# Reshaping a nanobody for a sigma-70 region 4 protein

Our target is a sigma-70, region 4 family protein from Eubacteriales.

Target sequence: MKRDVTVEWLLKNYRENKAEIQMLSYGLDLRAIQYDKDNVQTSNKSDLSDIVVVREKRLIELMQYVSDAEALLDSLEDRDRFIIESTFIKGKTHIKVASALNLSSEDAVSKAKSRILKDLRIFYNKVKRYREEAKGA

Starting nanobody, numbered sequentially rather than by an antibody scheme: QVQLVESGGGLVQAGGSLRLSCAASGITISKYSMGWYRQAPGKERELVAGILRSGGITYYADSVKGRFTISRDNAKNTVYLQMNSLKPEDTAVYYCAASRFWGLTINYWGQGTQVTVSS

This is the structural model for those sequences.
């Protein structure tokens, strides 16, 4: 329905999406997970059923995002994976990553990231196409 | 050729326990999200439990939460479903499933194992 989910978004939000899955999976009270914008009509059982359905849909969607991010990371060789994890997930600067890999400059990290993201976008576009074909079948 | 083979099903009294196993061949389960689905007669197949590739993220349907535990052993290429406090409503054929990309897409299904819970 929604979303223009990109490789960059999946990687940047990996930790946050995992944390939200854990909160939803542990059955934390609805206050911690509530969609506060649409809880104005709570006077009947269909409202409670709707809340459960929305929670279930969100949990499945988050599982998909995290699974996709992990598949993207697993497609990478160790060096490329380190660059992506360090910069997108751990938030390390390109200078620190260049130093850790003994690269000549942060520009080398920037160029490597661009190449890696291009490859990941090609891969992820195939995933999205396959997923759409499975829905249509 | 990919194969998922479920085992451990059977007849059990309400309140009892069963442990289902899903042995995989032709794929390395560490590269897949794994799940257990079930289908009771005349009903649609439903997701019961899932475990992502990392093994630290799990999903449980509300009807089984706190009673069922999914786990994986990548070294044995096997996924498990520990089912405790079984109820007659848990009676179904249980299917192992593997998905490279979690969500609506399942790449491989097992043949299923029958679980029957008598009152």
């Amino acid at each position: 329905m929604k979303r223009d989910v990109t490789v960059e978004w999946l990687l940047k939000n990996y930790r946050e999406n995992k944390a939200e899955i854990q909160m939803l999976s542990y059955g934390l009270d609805l206050r911690a997970i509530q969609y506060d914008k649409d809880n104005v009509q709570t006077s009947n059982k269909s409202d409670l059923s709707d809340i459960v359905v929305v929670r279930e849909k969100r949990l499945i969607e988050l599982m998909q995002y995290v699974s996709d991010a992990e598949a993207l990371l697993d497609s990478l060789e160790d060096r490329d994976r380190f660059i992506i994890e360090s910069t997108f997930i751990k938030g390390k600067t390109h200078i620190k990553v260049a130093s850790a890999l003994n690269l000549s400059s942060e520009d080398a990290v920037s160029k490597a990231k661009s190449r890696i993201l291009k490859d990941l976008r090609i891969f992820y576009n195939k995933v999205k196409r396959y997923r759409e074909e499975a829905k249509g079948a | 050729q990919v194969q998922l083979v479920e085992s451990g099903g059977g007849l059990v009294q309400a309140g009892g326990s069963l442990r289902l196993s899903c042995a995989a061949s032709g794929i390395t389960i560490s590269k897949y999200s794994m799940g257990w689905y079930r289908q009771a007669p005349g009903k649609e197949r439903e997701l019961v439990a899932g475990i992502l590739r990392s093994g630290g993220i799990t999903y449980y349907a509300d009807s089984v939460k706190g009673r069922f535990t999914i786990s994986r052993d990548n070294a044995k290429n096997t996924v498990y479903l520990q089912m405790n406090s079984l109820k007659p409503e848990d009676t179904a054929v249980y299917y192992c499933a593997a998905s490279r990309f979690w969500g609506l897409t399942i790449n491989y299904w097992g043949q299923g194992t029958q679980v029957t819970v008598s009152s």

Every structure and binding outcome here is a computational prediction, and none comes from an experiment.

## 1. S54Q

We begin in the binder's CDR2 with S54Q, and the variant ranks about the same as the start. Glutamine offers a longer polar side chain than serine, but neither design settles into a reliable position on the target, so we have no contacts to interpret. The starting nanobody remains the running best.

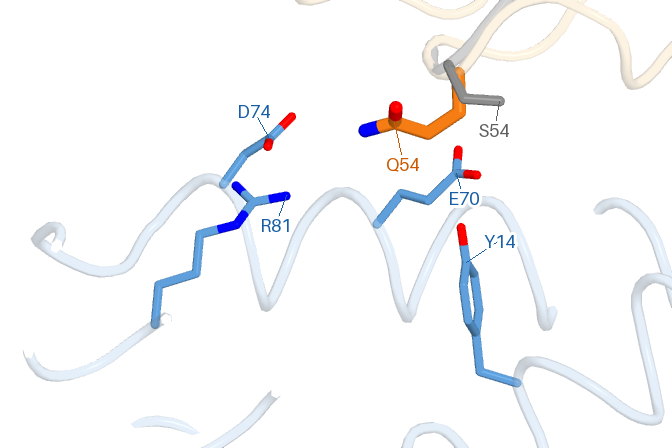
Binder substitution S54Q, with the old side chain in gray, the new one in orange, and target residues Y14, E70, D74 and R81 in blue. Dashes in these pictures mark polar contacts in a single prediction; the discussion ignores those that don't recur across predictions.

## 2. I57T

A little further along CDR2, I57T is predicted to boost binding. With isoleucine, the binder's placement is uncertain. With threonine we get a defined complex, in which T57 rests against the target's I21 and M63.

Threonine is smaller and more polar, yet keeps a methyl group that can meet these nonpolar helix residues. It may simply fit better, though we have no trustworthy earlier contacts for comparison. We carry T57 forward.

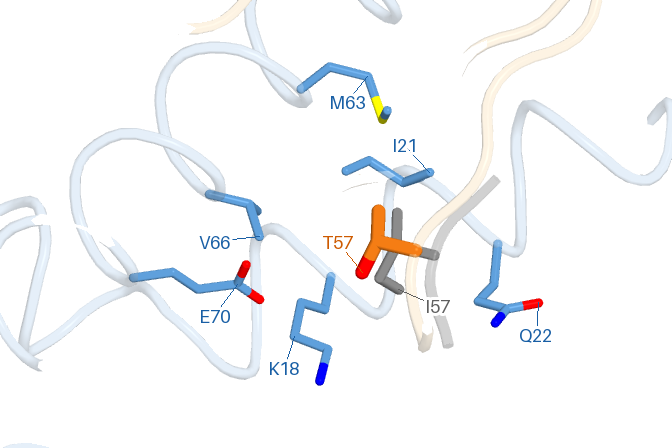
Binder substitution I57T, with target residues including I21, M63 and V66.

## 3. R53M+R100Y

Now take R53M+R100Y, in CDR2 and CDR3 respectively. This variant is predicted to bind more tightly.

The binder's R53 lies against the target's E70 and A71 and forms a salt bridge with D74. Methionine gives up that bridge but nestles against A71 and D74. Meanwhile, binder R100 has no stable partner, whereas Y100 meets the target's A71 and hydrogen-bonds to D74. Covering the small, nonpolar A71 may be worth more than an exposed charge pair, but we cannot divide the credit. Both substitutions join the running best.

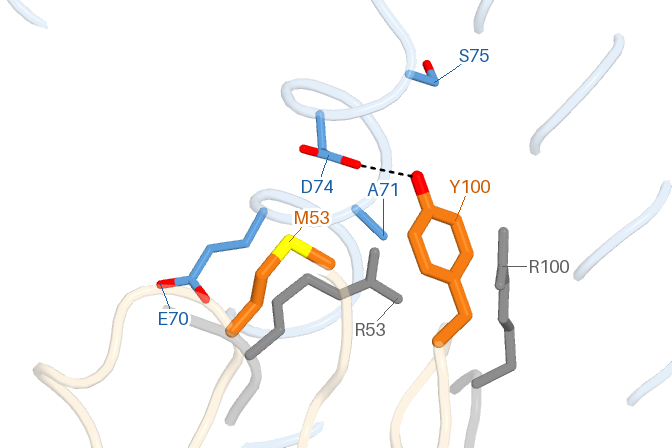
Binder substitutions R53M+R100Y, with target residues E70, A71, D74 and S75.

## 4. G103S

In CDR3, G103S leaves predicted binding essentially unchanged. The glycine has no persistent contact at this stage, and serine reaches the target's Q64. Elsewhere, binder S33 gains a hydrogen bond to target S67, binder W102 leans on that same serine, and binder T105 meets target Y130. Notice that added contacts need not mean a higher rank. We keep G103.

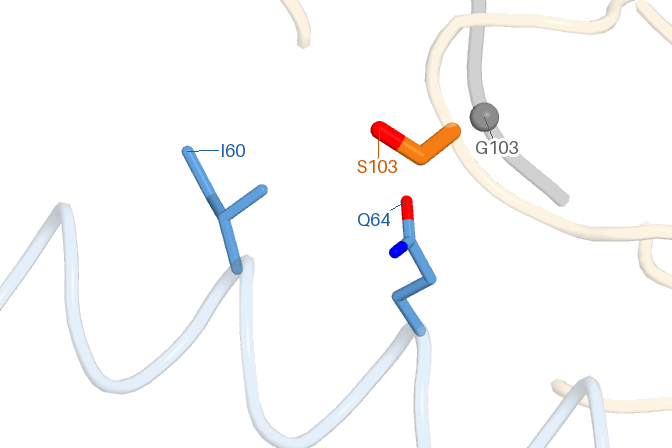
Binder substitution G103S, with target residues I60 and Q64.

## 5. M53R+Y59V

Back in CDR2, M53R+Y59V is predicted to bind far more weakly. Restoring arginine restores its salt bridge to the target's D74, but the binder's K31 loses its own bridge to that aspartate.

Binder Y59 spans the target's L59, I60 and M63 and hydrogen-bonds to E56. The shorter valine keeps only L59 and M63. Lost reach along this helix is a plausible cause, although the paired change prevents us from blaming valine alone. The running best keeps M53 and Y59.

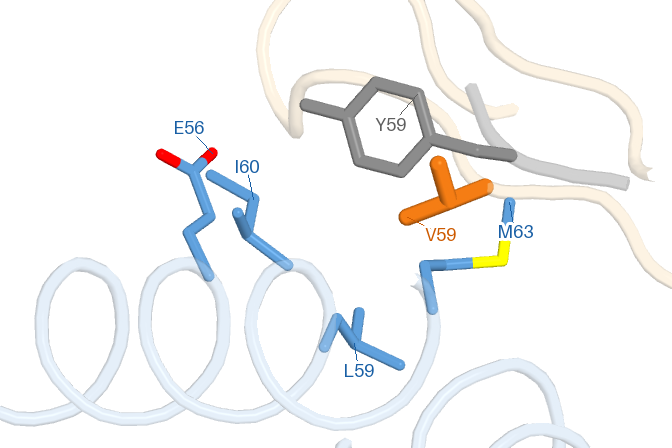
Binder substitution Y59V, with target residues E56, L59, I60 and M63.

## 6. T57E+W102Y

T57E+W102Y alters CDR2 and CDR3 together, and it ranks far lower. In the running best, T57 touches the target's I21 and M63, while W102 covers the target's I60, M63 and Q64 and makes a backbone hydrogen bond to S67.

After the substitutions, the binder can no longer be placed with confidence. A carboxylate and a hydroxyl may both be unwelcome near this largely nonpolar surface, but this variant cannot separate their effects. Neither is kept.

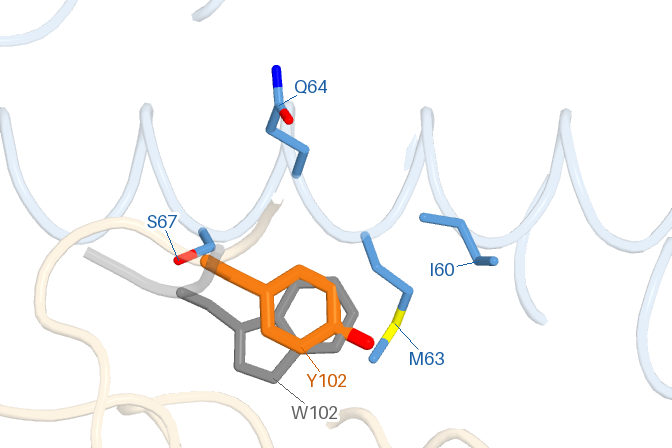
Binder substitution W102Y, with target residues I60, M63, Q64 and S67.

## 7. W102F

At the same CDR3 position, W102F is predicted to bind better. Phenylalanine preserves tryptophan's contacts with the target's I60, M63 and Q64, along with the backbone hydrogen bond to S67.

Binder S33 also gains a hydrogen bond to target S67, and binder T105 meets target Y130. But we saw both with G103S, without benefit, so the contacts alone don't explain the gain. Perhaps the smaller, wholly nonpolar ring sits more comfortably. F102 enters the running best.

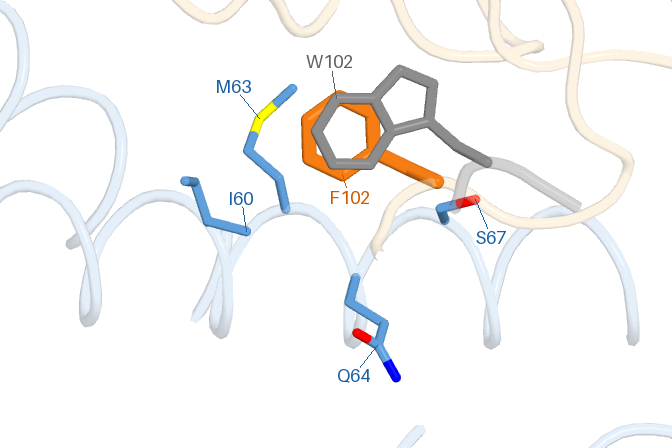
Binder substitution W102F, with target residues I60, M63, Q64 and S67.

## 8. F101Y

Next door in CDR3, F101Y is predicted to diminish binding. Phenylalanine sits among the target's D68, A71, F123 and V127, linking helical stretches that are distant in sequence. Tyrosine retains A71 and V127 but loses D68 and F123, and binder M53 slips off target A71.

The only chemical addition is a hydroxyl, which suggests that this site lacks the room or a suitable partner for it. We stay with F101.

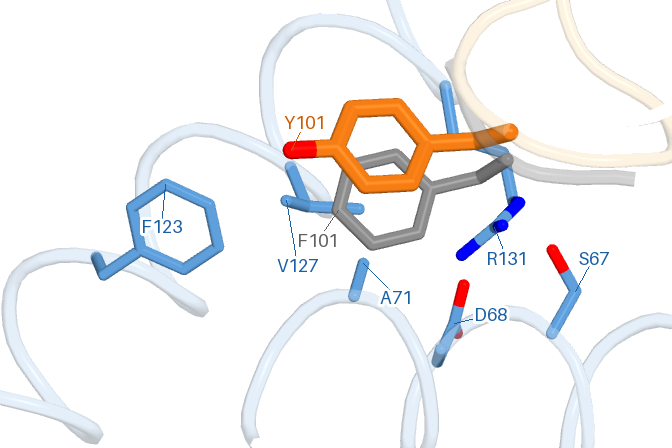
Binder substitution F101Y, with target residues including D68, A71, F123 and V127.

## 9. F102Y

What about the same change on the neighboring ring? F102Y is predicted to bind much worse. Tyrosine keeps the backbone hydrogen bond to target S67 and lies against M63 and S67, but it loses phenylalanine's hold on I60 and Q64.

Size alone is an unlikely explanation, since the larger tryptophan is tolerated. More probably, the hydroxyl is costly to bury here. That could also account for some of the drop with T57E+W102Y. F102 stays.

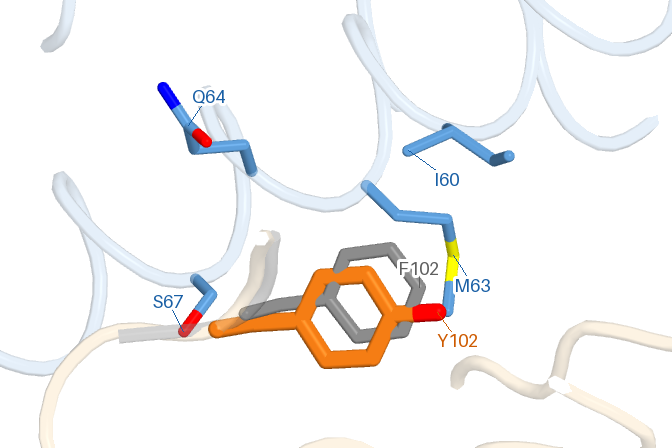
Binder substitution F102Y, with target residues I60, M63, Q64 and S67.

## 10. T105G

T105G removes a side chain from CDR3, and the variant ranks higher. Threonine rests on the target's Y130, whereas glycine only grazes R131. Binder L104 also loses contact with target K135.

The gains lie elsewhere: the binder's framework residue L47 meets target I60, and its Y100 and F101 reach target F123 and L72, respectively. We can infer that glycine's flexibility may let the loop seat its aromatic rings more fully. This becomes the running best.

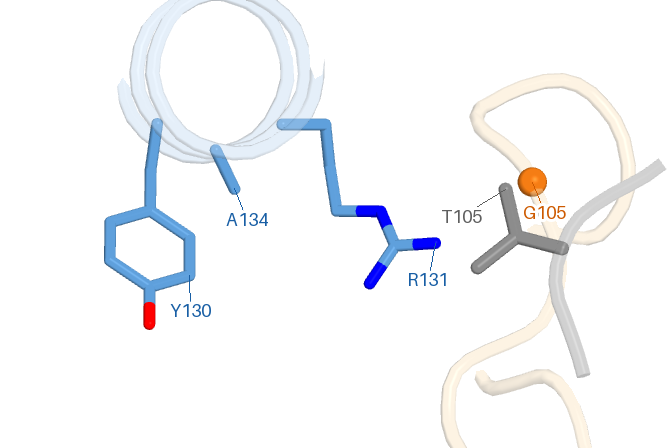
Binder substitution T105G, with target residues Y130, R131 and A134.

## 11. G50W

G50W, in CDR2, is predicted to bind more weakly. Glycine scarcely reaches the target's M63, while tryptophan presses against it, and hydrogen bonds appear elsewhere to target E56, E70 and D74.

However, binder S33 loses its hydrogen bond to target S67, and binder L47 and M53 lose target I60 and A71, respectively. The added bulk seems to shift the surrounding interface. We retain G50.

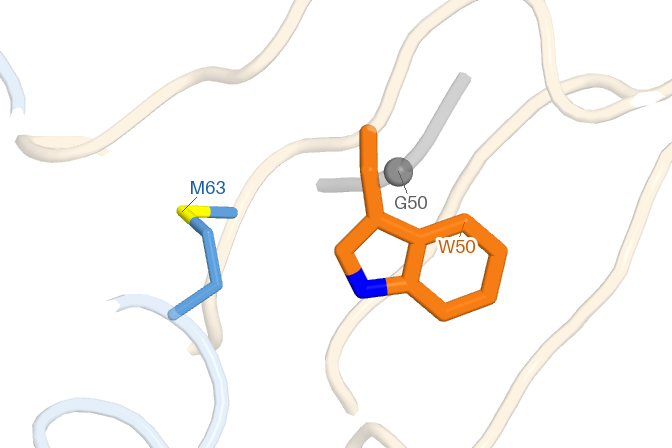
Binder substitution G50W, with target residue M63.

## 12. M53L+Y100I

With M53L+Y100I, in CDR2 and CDR3, the design ranks lower. Leucine touches the same target residues as methionine does: E70, A71 and D74. At binder position 100, isoleucine exchanges tyrosine's contacts with target A71 and F123 for V127.

Losing the ring is the more visible change and may be the costlier one, but neither substitution is tested alone. M53 and Y100 remain.

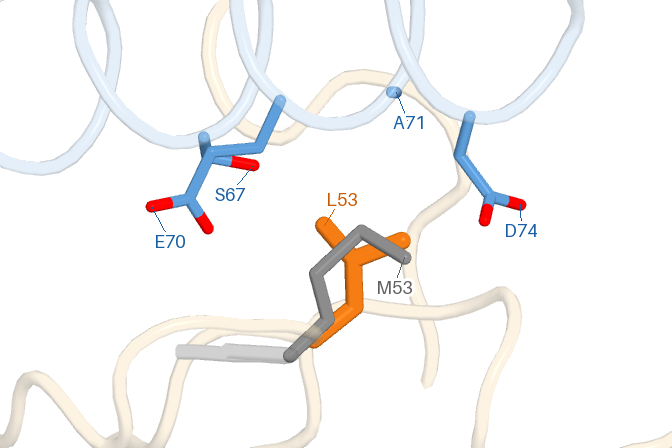
Binder substitution M53L, with target residues S67, E70, A71 and D74.

## 13. F101V+L104R

Within CDR3, F101V+L104R is predicted to diminish binding sharply. Binder F101 is by now surrounded by the target's D68, A71, L72, F123, Y124 and V127, while valine reaches only R131.

Binder L104 lies along the target's Y124, V127 and K128, with a backbone hydrogen bond to R131. Arginine instead contacts Q64 and R131, bringing its positive charge near the target's R131 and K135. Binder F102 and G103 also lose their backbone hydrogen bonds to target D68. An emptied hydrophobic site and charge repulsion could both contribute, and we keep neither substitution.

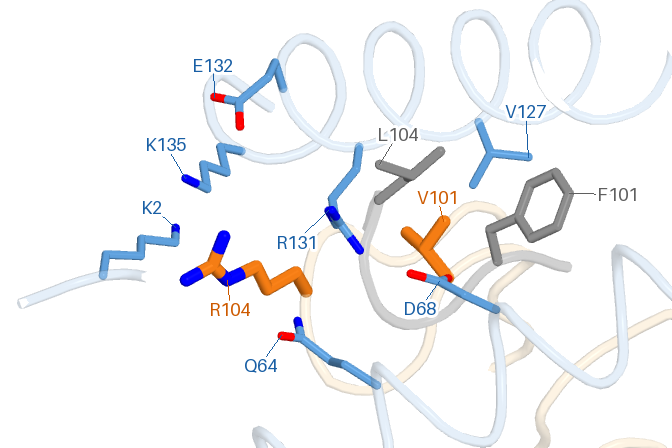
Binder substitutions F101V+L104R, with target residues including Q64, D68, V127, R131 and K135.

## 14. T58F+I106Y

T58F+I106Y puts aromatic rings into CDR2 and CDR3, and is predicted to bind worse. Binder T58 only brushes the target's M63, and phenylalanine merely skims I21, S25 and M63. Binder I106 makes a backbone hydrogen bond to target R131, whereas tyrosine finds no lasting partner.

Although binder L104 gains contact with target Y130 and R131, and Y100 hydrogen-bonds to target D74, the binder's Y100 and F101 lose target F123 and L72. Those rings may be less well seated, through either substitution. The running best is unchanged.

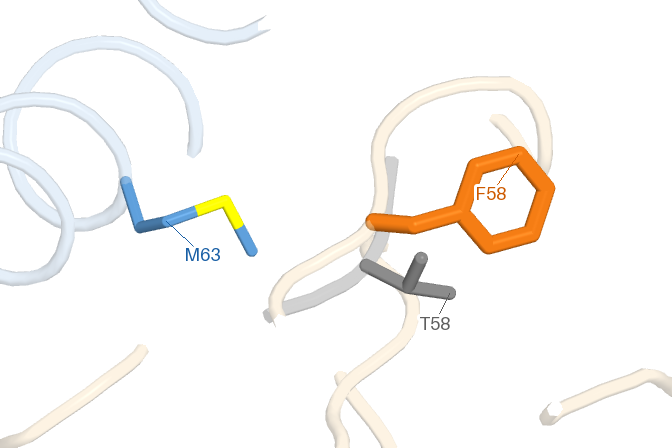
Binder substitution T58F, with target residue M63.

## 15. G50I

G50I, in CDR2, ranks far lower. Like tryptophan, isoleucine turns a glancing approach to target M63 into real contact and brings the same hydrogen bonds elsewhere. Again binder S33 and L47 lose target S67 and I60, and now the framework's D62 loses target V52.

Isoleucine is smaller than tryptophan yet fares worse, so volume cannot be the whole story. Its branching close to the backbone may be especially hard to accommodate. G50 stays.

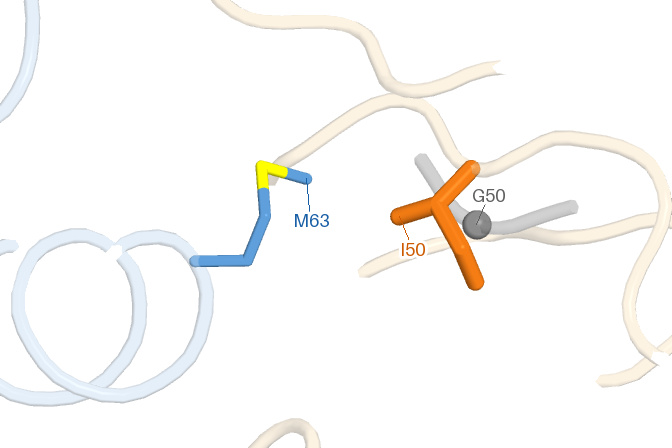
Binder substitution G50I, with target residue M63.

## What this target wants from a binder

The best design overall is variant 10, carrying R53M+I57T+R100Y+W102F+T105G. It ranks far higher than the start and has a confidently predicted interface.

Final sequence: QVQLVESGGGLVQAGGSLRLSCAASGITISKYSMGWYRQAPGKERELVAGILMSGGTTYYADSVKGRFTISRDNAKNTVYLQMNSLKPEDTAVYYCAASYFFGLGINYWGQGTQVTVSS

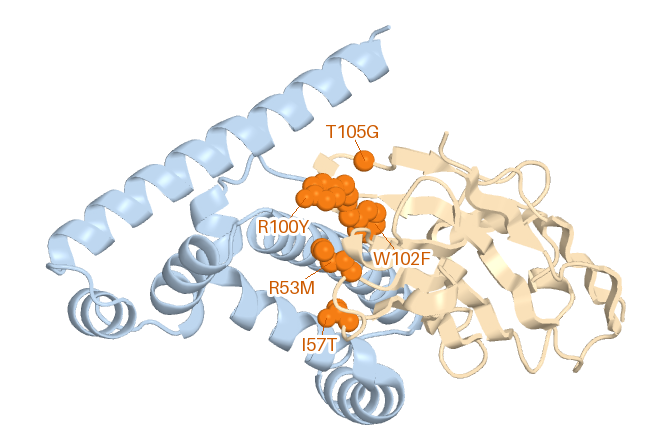
The whole final complex, with the target in pale blue, the binder in pale orange, and side chains that differ from the start as orange spheres.

The predictions favor snug, mostly nonpolar coverage of the target's helices. Around target I60 and M63, that means phenylalanine at binder position 102 and threonine at 57, supported by L47, L52 and Y59. Around target A71, F123, Y124 and V127, it means phenylalanine at binder position 101, flanked by Y100 and L104, with M53 beside target A71. The evidence for M53, Y59, Y100 and L104 comes only from paired substitutions.

Polar contacts complete the modelled interface. Binder K31 pairs with target D74, S33 with target S67, and S54 with target E70, while the CDR3 backbone hydrogen-bonds to target S67, D68 and R131.

The predictions disfavor hydroxyls on the binder's rings at 101 and 102, bulk at 50, and possibly positive charge at 104. They favor glycine at 50 and 105, where making little contact appears to help the rest of the binder fit.